A leucine on a loop of the target, a Rad60/SUMO-like domain-containing protein from Brassiceae, stands out in a binding site made mostly of polar and charged residues. The binder is an antibody Fv, which we follow through a ranked series of variants. Every structure here, like every gain, loss or tie, is computed rather than measured.

Target: MMRSKRCRAPQEKITLKVTNLEDEGKDVYEIGVHVHLERLMLDYCQRRNLDYTTLSFIFNGTFIRPLQTPAQLMMENDDIIDTVMDQGSAGTNEGTA

Starting design: VH: QVQLQESGPGLVKPSETLSLTCTVSGFSISGNYWHWVRQAPGKGLEWLGVIDGDNNEHYNTPFTSRLTISVDTSKNQFSLKLSSVTAADTAVYYCARDKTGAFDHWGQGTLVTVSS VL: EIVLTQSPDFQSVTPKEKVTITCRASQSAKYELHWYQQKPDQSPKLLIKHISTLESGIPSRFSGSGSGTDFTLTINSLEAEDAATYYCQQDLMTPITFGQGTKLEIK

The two are predicted to dock like this:
């Protein structure tokens, strides 16, 4: 068995699951391991009609930055990305007076 | 001591390729994000694109067809090639480091003039 | 794309006075808003990162505040060496963008 074959090919893709805010289901994404996660995060918001600026995406307790890739975060197939609504600390002012 | 230094020709003819190199000392190219930003005379800052140590790049939309950013980890350098230049590409070109989203180290900048 | 609009474009100020510069984002930049100082013929220098965190080596007379779409850079007692152009920048989403700049001159 050759462990290097599993993760080392250029343009390798993995399946990631994103926690769904509305029904707590998981949206499934296939993404290249060297693709910026901004692409997944924006697509999730567009598909769910959510405002990207009101959500944070979390993997292993850490917020995902737009230019990070699955490879850089050491993500594997079926890993879960959690979403949380930003609570309006210094970064957001959506919805209230 | 951390230093970024741009180098390359200061004069480029229209329709040719502008080519610049940023030499990095004090940091490894790996583990950081490396940006090119330019500033036309008397104008503001314009982001061109980014590359990391794993050769993952992203370009600002107007430049997608003309811009190539690359990294050479053995020389601790990253570079910019901008093809088919016009007078509108005359600017000071900066390289910059990003580790946390803010550009905390900048090169001194190099003026590139596009002129017949 | 998040557009950053600074105000004012230009300000002539007296030493020792308080100066404020604003940056308005076309949509929320969350915490991903940073400020730079650029003196004539020099490269930009990071002043403040993530709205309010002062970069190491920057004088305490500089401060940042704001949230959502409205951000402010404050210079609490202007010194002559603070004459420069100031830029805000966001990295919440690509493309990374800068404000158009605010030029400060000393009277």

Binder residues carry H: for the heavy chain or L: for the light chain, and target residues have no prefix. Numbering runs sequentially along each chain, following no antibody scheme.

At the start, H:Tyr33 and H:Val50 rest against that leucine, Leu67, while H:Tyr33 and H:Asp52 hydrogen-bond to Gln72. CDR-L3 meets the helical residues Glu38, Tyr52 and Thr53, and both chains reach Arg65. Each round makes a substitution in the incumbent, the best design so far.

## Round 1: L:K30R

With L:K30R, predicted affinity stays about level with the incumbent's. In CDR-L1, the lysine hydrogen-bonds to the backbone of Tyr52 and Leu55, touches Thr53 and forms a salt bridge with Asp86. Arginine instead bonds to Ser56 and lies against Asp86, while the binder shifts and CDR-H2 gains hydrogen bonds to Arg8. The exchanges appear to cancel, and the lysine stays.

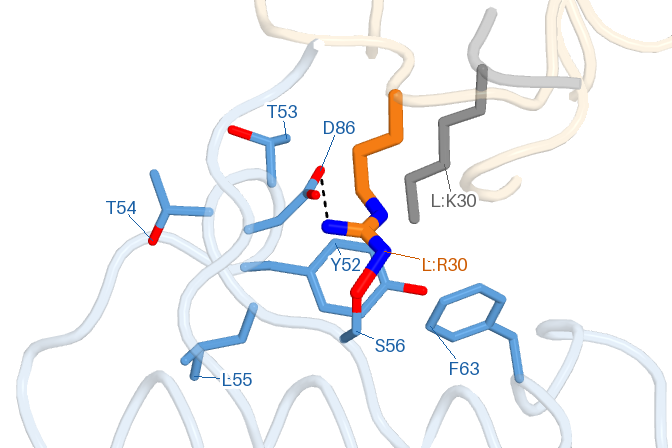
L:K30R near Tyr52, Leu55, Ser56 and Asp86, with the old side chain gray, the new one orange and target residues blue. Only one of the repeated predictions is pictured each time, with dashes for its possible hydrogen bonds; the description keeps to bonds found in a majority of the models.

## Round 2: H:V50F

The binder is altered by H:V50F, and its modelled grip loosens greatly. The valine, in CDR-H2, sits against Leu67. The variant cannot be placed reliably on the target, so its contacts are unknown. Phenylalanine is also hydrophobic, but its ring plausibly needs more room than this spot offers.

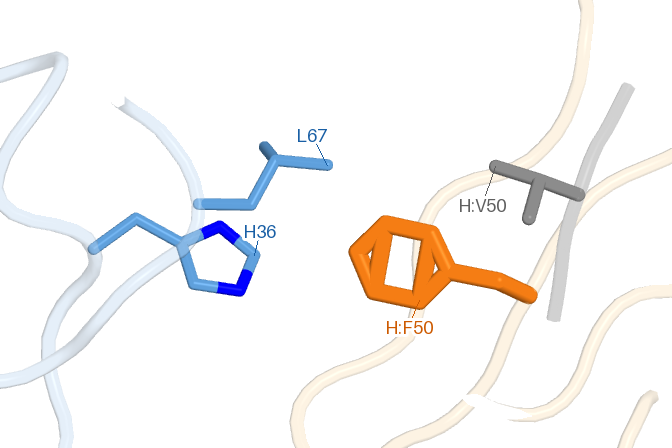
H:V50F with the target's His36 and Leu67.

## Round 3: H:H35I

The H:H35I variant's computed affinity is far lower than the incumbent's. This CDR-H1 histidine only grazes Leu67, and no dependable complex emerges with isoleucine. So slight a contact does not explain the loss. Perhaps the histidine supports the surrounding binder loops.

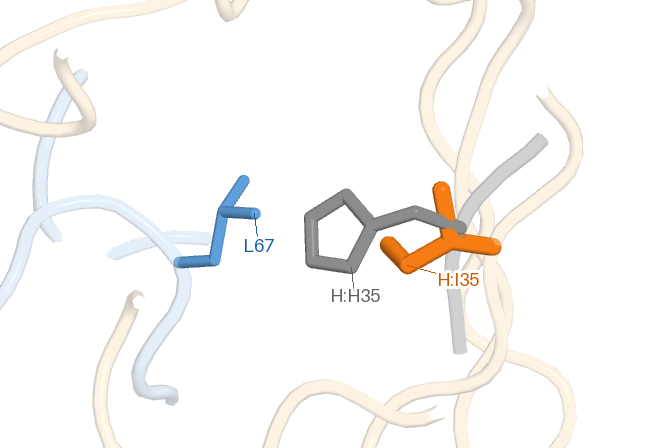
H:H35I beside the target's Leu67.

## Round 4: H:N56T

The H:N56T variant's engagement with the target is predicted to intensify greatly. The CDR-H2 asparagine merely brushes His34, His36, Thr69 and Gln72, whereas threonine hydrogen-bonds to the His34 backbone and packs against His36. Nearby, H:Tyr33 settles against Gln72 and H:Asp54 against His34, although L:Asp91 loses its salt bridge to Arg65. A compact side chain bearing both a hydroxyl and a methyl seems to suit this histidine-bearing loop. The variant becomes the incumbent.

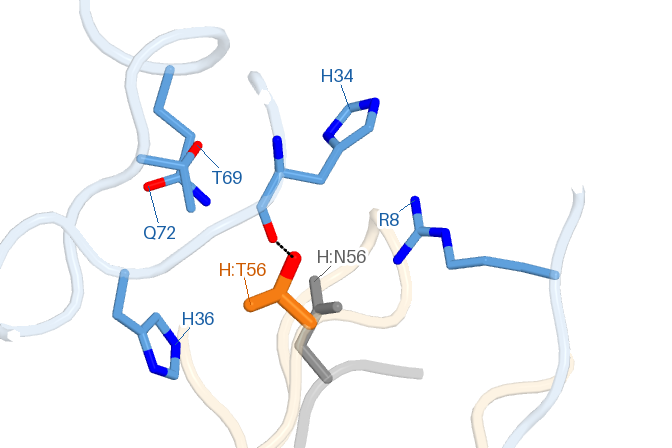
H:N56T among the target's His34, His36, Thr69 and Gln72.

## Round 5: H:N55Y

The H:N55Y variant is expected to bind less tightly than the incumbent. This neighbouring asparagine makes a backbone hydrogen bond to Arg8. Tyrosine leans against Arg8 instead, and the binder moves on the target. The added packing apparently fails to repay the lost bond and the displacement.

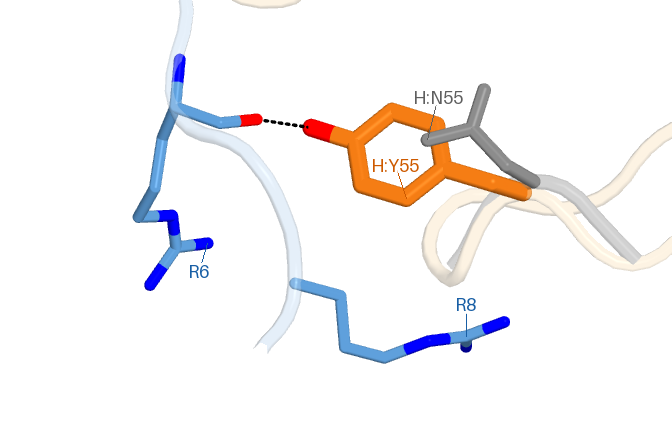
H:N55Y near the target's Arg6 and Arg8, with the old binder laid onto the new pose.

## Round 6: H:V50K

With H:V50K, predicted affinity is sharply diminished. Lysine gives up valine's contact with Leu67 to touch and hydrogen-bond to His36. As the binder repositions, H:Tyr33 leaves Leu67 for His34, His36 and Thr69, and both it and H:Asp52 lose their bonds to Gln72. Together with the phenylalanine result, this suggests that the position needs a side chain both small and nonpolar.

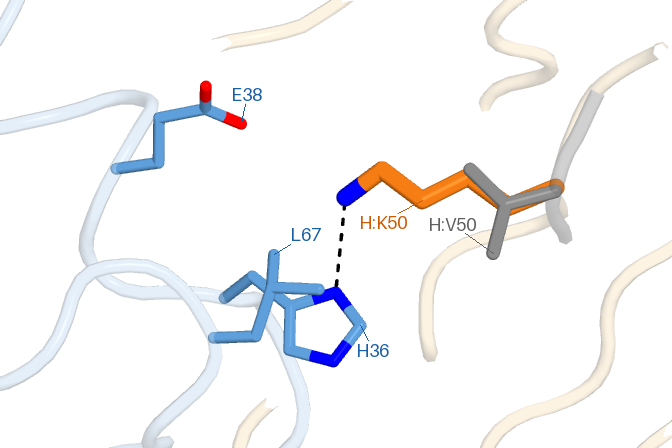
H:V50K with the target's His36, Glu38 and Leu67, the old binder overlaid on the new pose.

## Round 7: H:D52L

Introducing H:D52L loosens the predicted grip severely. The CDR-H2 aspartate hydrogen-bonds to Gln72, on a target helix. Leucine is similar in shape, but its side chain cannot accept a hydrogen bond. That is a likely cause, though the variant yields no trustworthy arrangement to inspect.

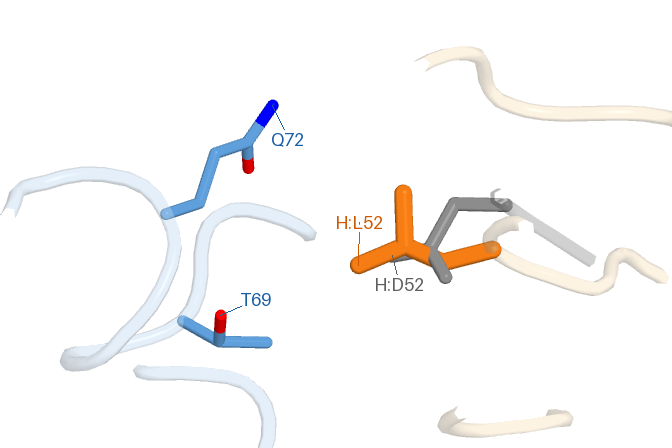
H:D52L near the target's Thr69 and Gln72.

## Round 8: L:T94S

Compared with the incumbent, the L:T94S variant has far lower computed affinity. This CDR-L3 threonine holds Glu38 through backbone and side-chain hydrogen bonds as well as packing. Serine keeps the hydroxyl but lacks the methyl, so the methyl may matter. The variant's placement is too uncertain to show how.

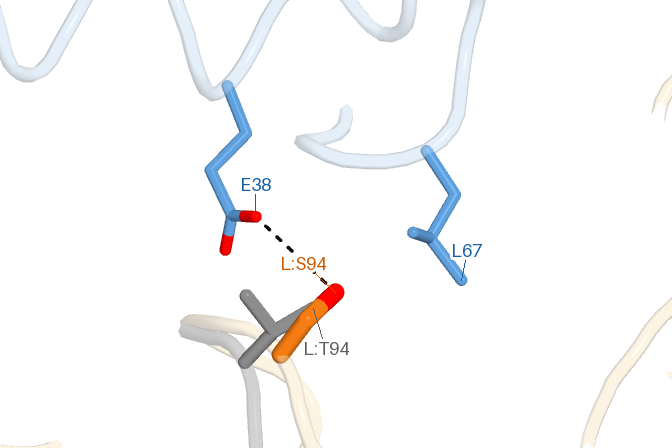
L:T94S with the target's Glu38 and Leu67.

## Round 9: H:T56S

With H:T56S, engagement is predicted to fade. Serine, like threonine, bonds to the His34 backbone and lies against His36, so the contacts do not separate them. Threonine's branch may fill the space better or steady the hydroxyl, which would also fit its advantage over asparagine.

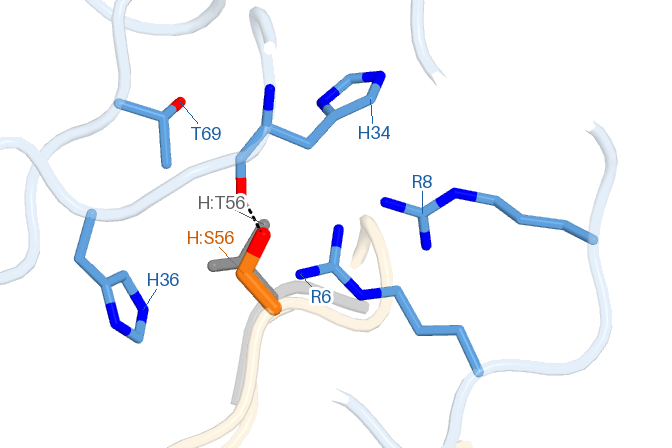
H:T56S near the target's His34, His36 and Thr69.

## Round 10: H:H58D

The H:H58D variant is modelled to bind about as tightly as the incumbent. The CDR-H2 histidine now only skims His36. Aspartate forms a salt bridge with Arg3 but sits near the like charge of Glu38. Elsewhere, H:Tyr59 and the binder's own H:Leu67 reach Lys5, and L:Asp91 regains Arg65. Repulsion may offset these gains, and the histidine stays.

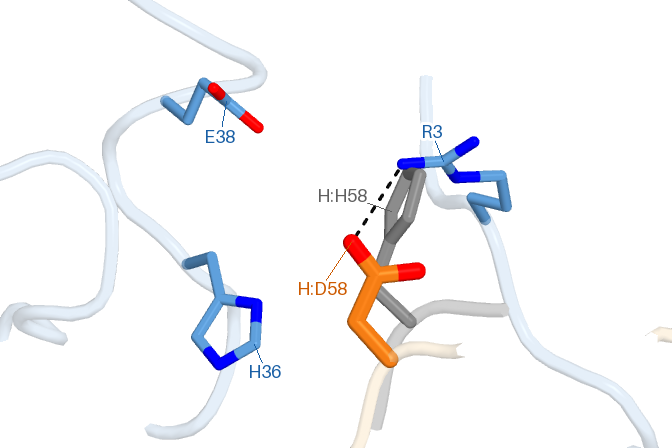
H:H58D with the target's Arg3, His36 and Glu38.

## Round 11: H:E57D

With H:E57D, predicted affinity improves over the incumbent's. The substitution shortens a CDR-H2 side chain while keeping its charge. Both residues make only glancing contact with His36, leaving the gain unexplained. It is carried forward alongside H:N56T.

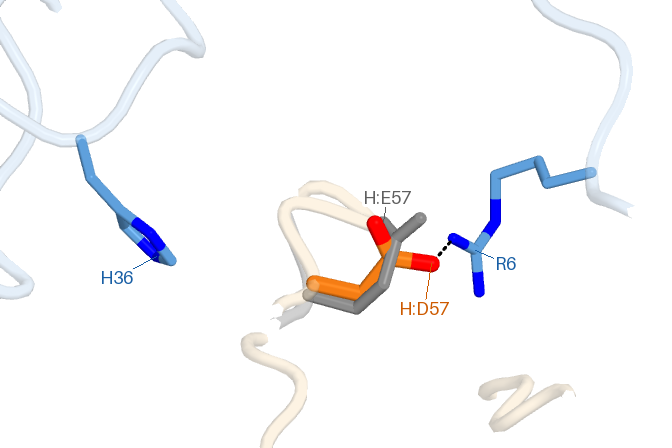
H:E57D near the target's Arg6 and His36.

## Round 12: L:L92F

The binder is altered by L:L92F, and its computed grip loosens. In CDR-L3, the leucine's backbone hydrogen-bonds to Tyr52. Phenylalanine packs against Tyr52 and Thr53 but loses that bond. Meanwhile, L:Ser28 replaces L:Gln27 against Thr53, and L:Tyr31 reaches Gly95. The ring may gain its contacts at the cost of backbone alignment.

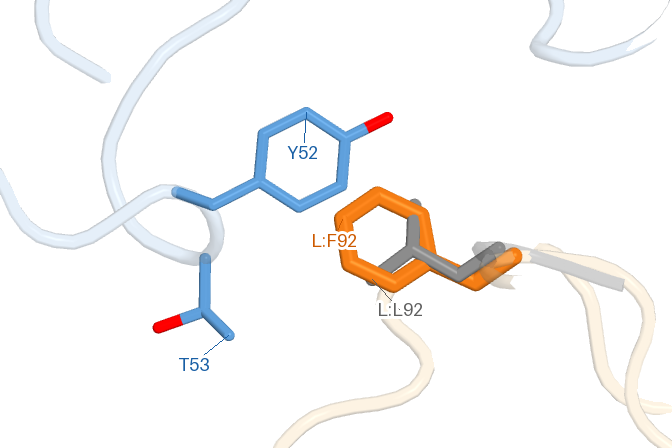
L:L92F beside the target's Tyr52 and Thr53.

## Round 13: L:I96F

The L:I96F variant's modelled affinity is higher than the incumbent's. Isoleucine at this CDR-L3 position scarcely reaches Leu67, whereas phenylalanine packs against it. Arg65 also gains a backbone hydrogen bond from H:Thr100 and a salt bridge with L:Glu32, while L:Gln27 leaves Thr53. The ring probably fills a hydrophobic gap. Compare H:V50F: two positions facing the same leucine can apparently offer very different amounts of room. This variant becomes the incumbent.

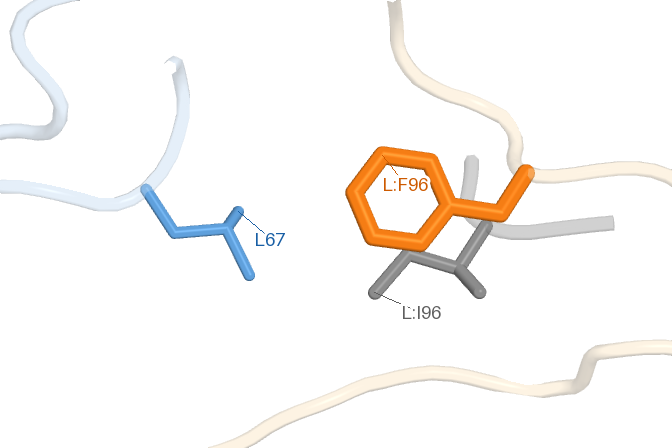
L:I96F beside the target's Leu67.

## Round 14: L:T94S

When L:T94S is made in the updated incumbent, predicted engagement fades, though less steeply than before. This time the complex can be read. Serine keeps the hydrogen bonds to Glu38 but loses the packing, and new contacts from H:Tyr59 and H:Leu67 to Lys5 do not compensate. This supports the inference that threonine's methyl contributes.

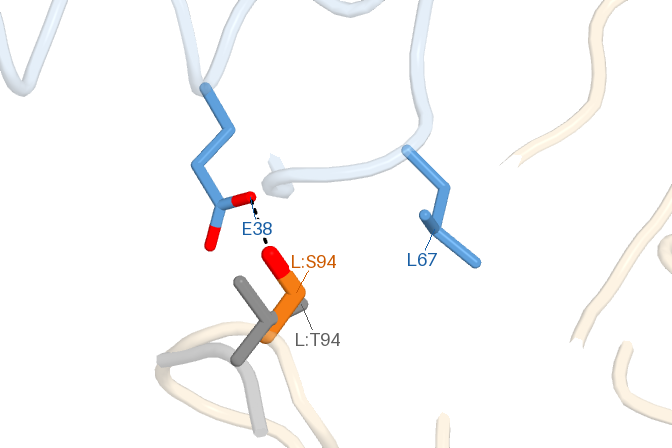
L:T94S in the updated binder, with the target's Glu38 and Leu67.

## Round 15: H:T100D

The H:T100D variant is expected to bind about as tightly as the incumbent. Either residue at this CDR-H3 position bonds to Arg65 through its backbone, which may explain why the side chain matters little. The added negative charge produces no salt bridge, and threonine is kept.

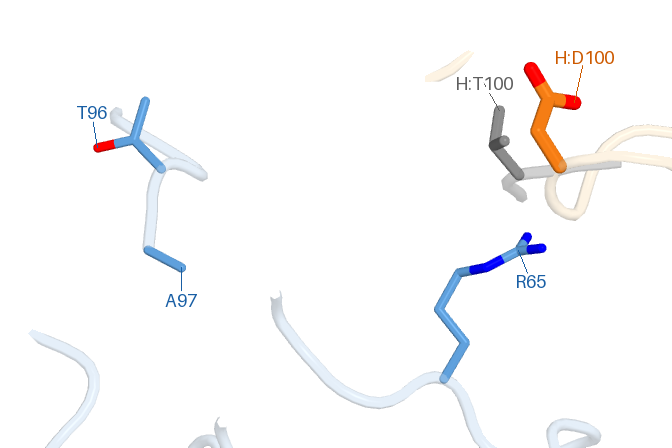
H:T100D near the target's Arg65, Thr96 and Ala97.

## Round 16: L:E32D

With L:E32D, predicted affinity is roughly retained. The CDR-L1 glutamate pairs with Arg65, while the shorter aspartate finds no lasting partner. H:Thr100 also loses its bond to Arg65, and L:Gln27 returns to Thr53. The salt bridge may be worth little overall, as is common when water competes for charges. The incumbent stands.

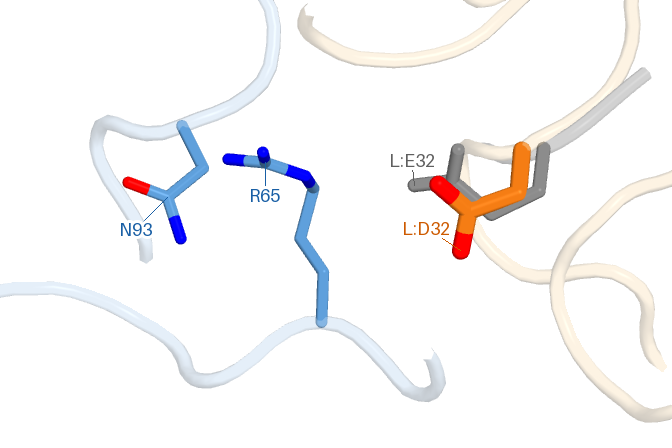
L:E32D with the target's Arg65 and Asn93.

## Round 17: L:L92Y

Introducing L:L92Y loosens the modelled grip. In this incumbent, leucine both packs against Tyr52 and Thr53 and bonds to Tyr52 through its own backbone. Tyrosine preserves the packing but exchanges that bond for one to the target's backbone at Tyr52, while H:Thr68 picks up Lys5. Both aromatic replacements thus lose the original bond, suggesting that a ring seats this loop less well.

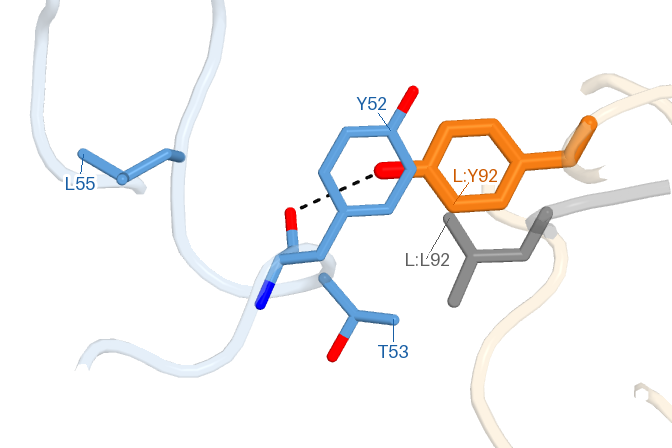
L:L92Y near the target's Tyr52, Thr53 and Leu55.

## What the target asks of a binder

The best design overall combines H:N56T, H:E57D and L:I96F. It is predicted to bind far better than the start, with a confidently modelled interface.

Final design: VH: QVQLQESGPGLVKPSETLSLTCTVSGFSISGNYWHWVRQAPGKGLEWLGVIDGDNTDHYNTPFTSRLTISVDTSKNQFSLKLSSVTAADTAVYYCARDKTGAFDHWGQGTLVTVSS VL: EIVLTQSPDFQSVTPKEKVTITCRASQSAKYELHWYQQKPDQSPKLLIKHISTLESGIPSRFSGSGSGTDFTLTINSLEAEDAATYYCQQDLMTPFTFGQGTKLEIK

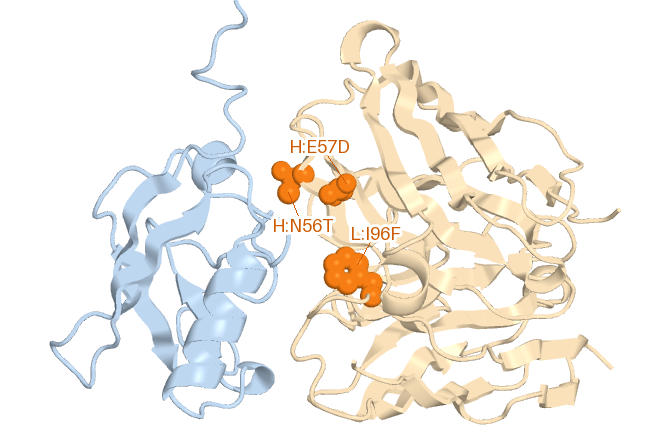
The whole final complex, with the target pale blue, the binder pale orange and side chains that differ from the start as orange spheres.

The predictions favor surrounding Leu67 with hydrophobic side chains matched to the available space: the rings of H:Tyr33 and L:Phe96, and the small H:Val50. Beside this patch, they favor a hydrogen-bond acceptor, H:Asp52, facing Gln72. Threonine is preferred to serine both at H:Thr56, against His34 and His36, and at L:Thr94, against Glu38, probably because it combines hydrogen bonding with packing. Against Tyr52, the aliphatic L:Leu92 is preferred. H:His35 and H:Asp57 are favored too, for reasons their contacts do not reveal.

The modelled interface tolerates the substitutions tried at L:Lys30, L:Glu32, H:His58 and H:Thr100, and gaining or losing a salt bridge is a poor guide to rank. The predictions argue against bulk or positive charge in place of H:Val50, aromatic rings in place of L:Leu92 or H:Asn55, aliphatic replacements for H:Asp52 or H:His35, and trimming the methyl from either key threonine.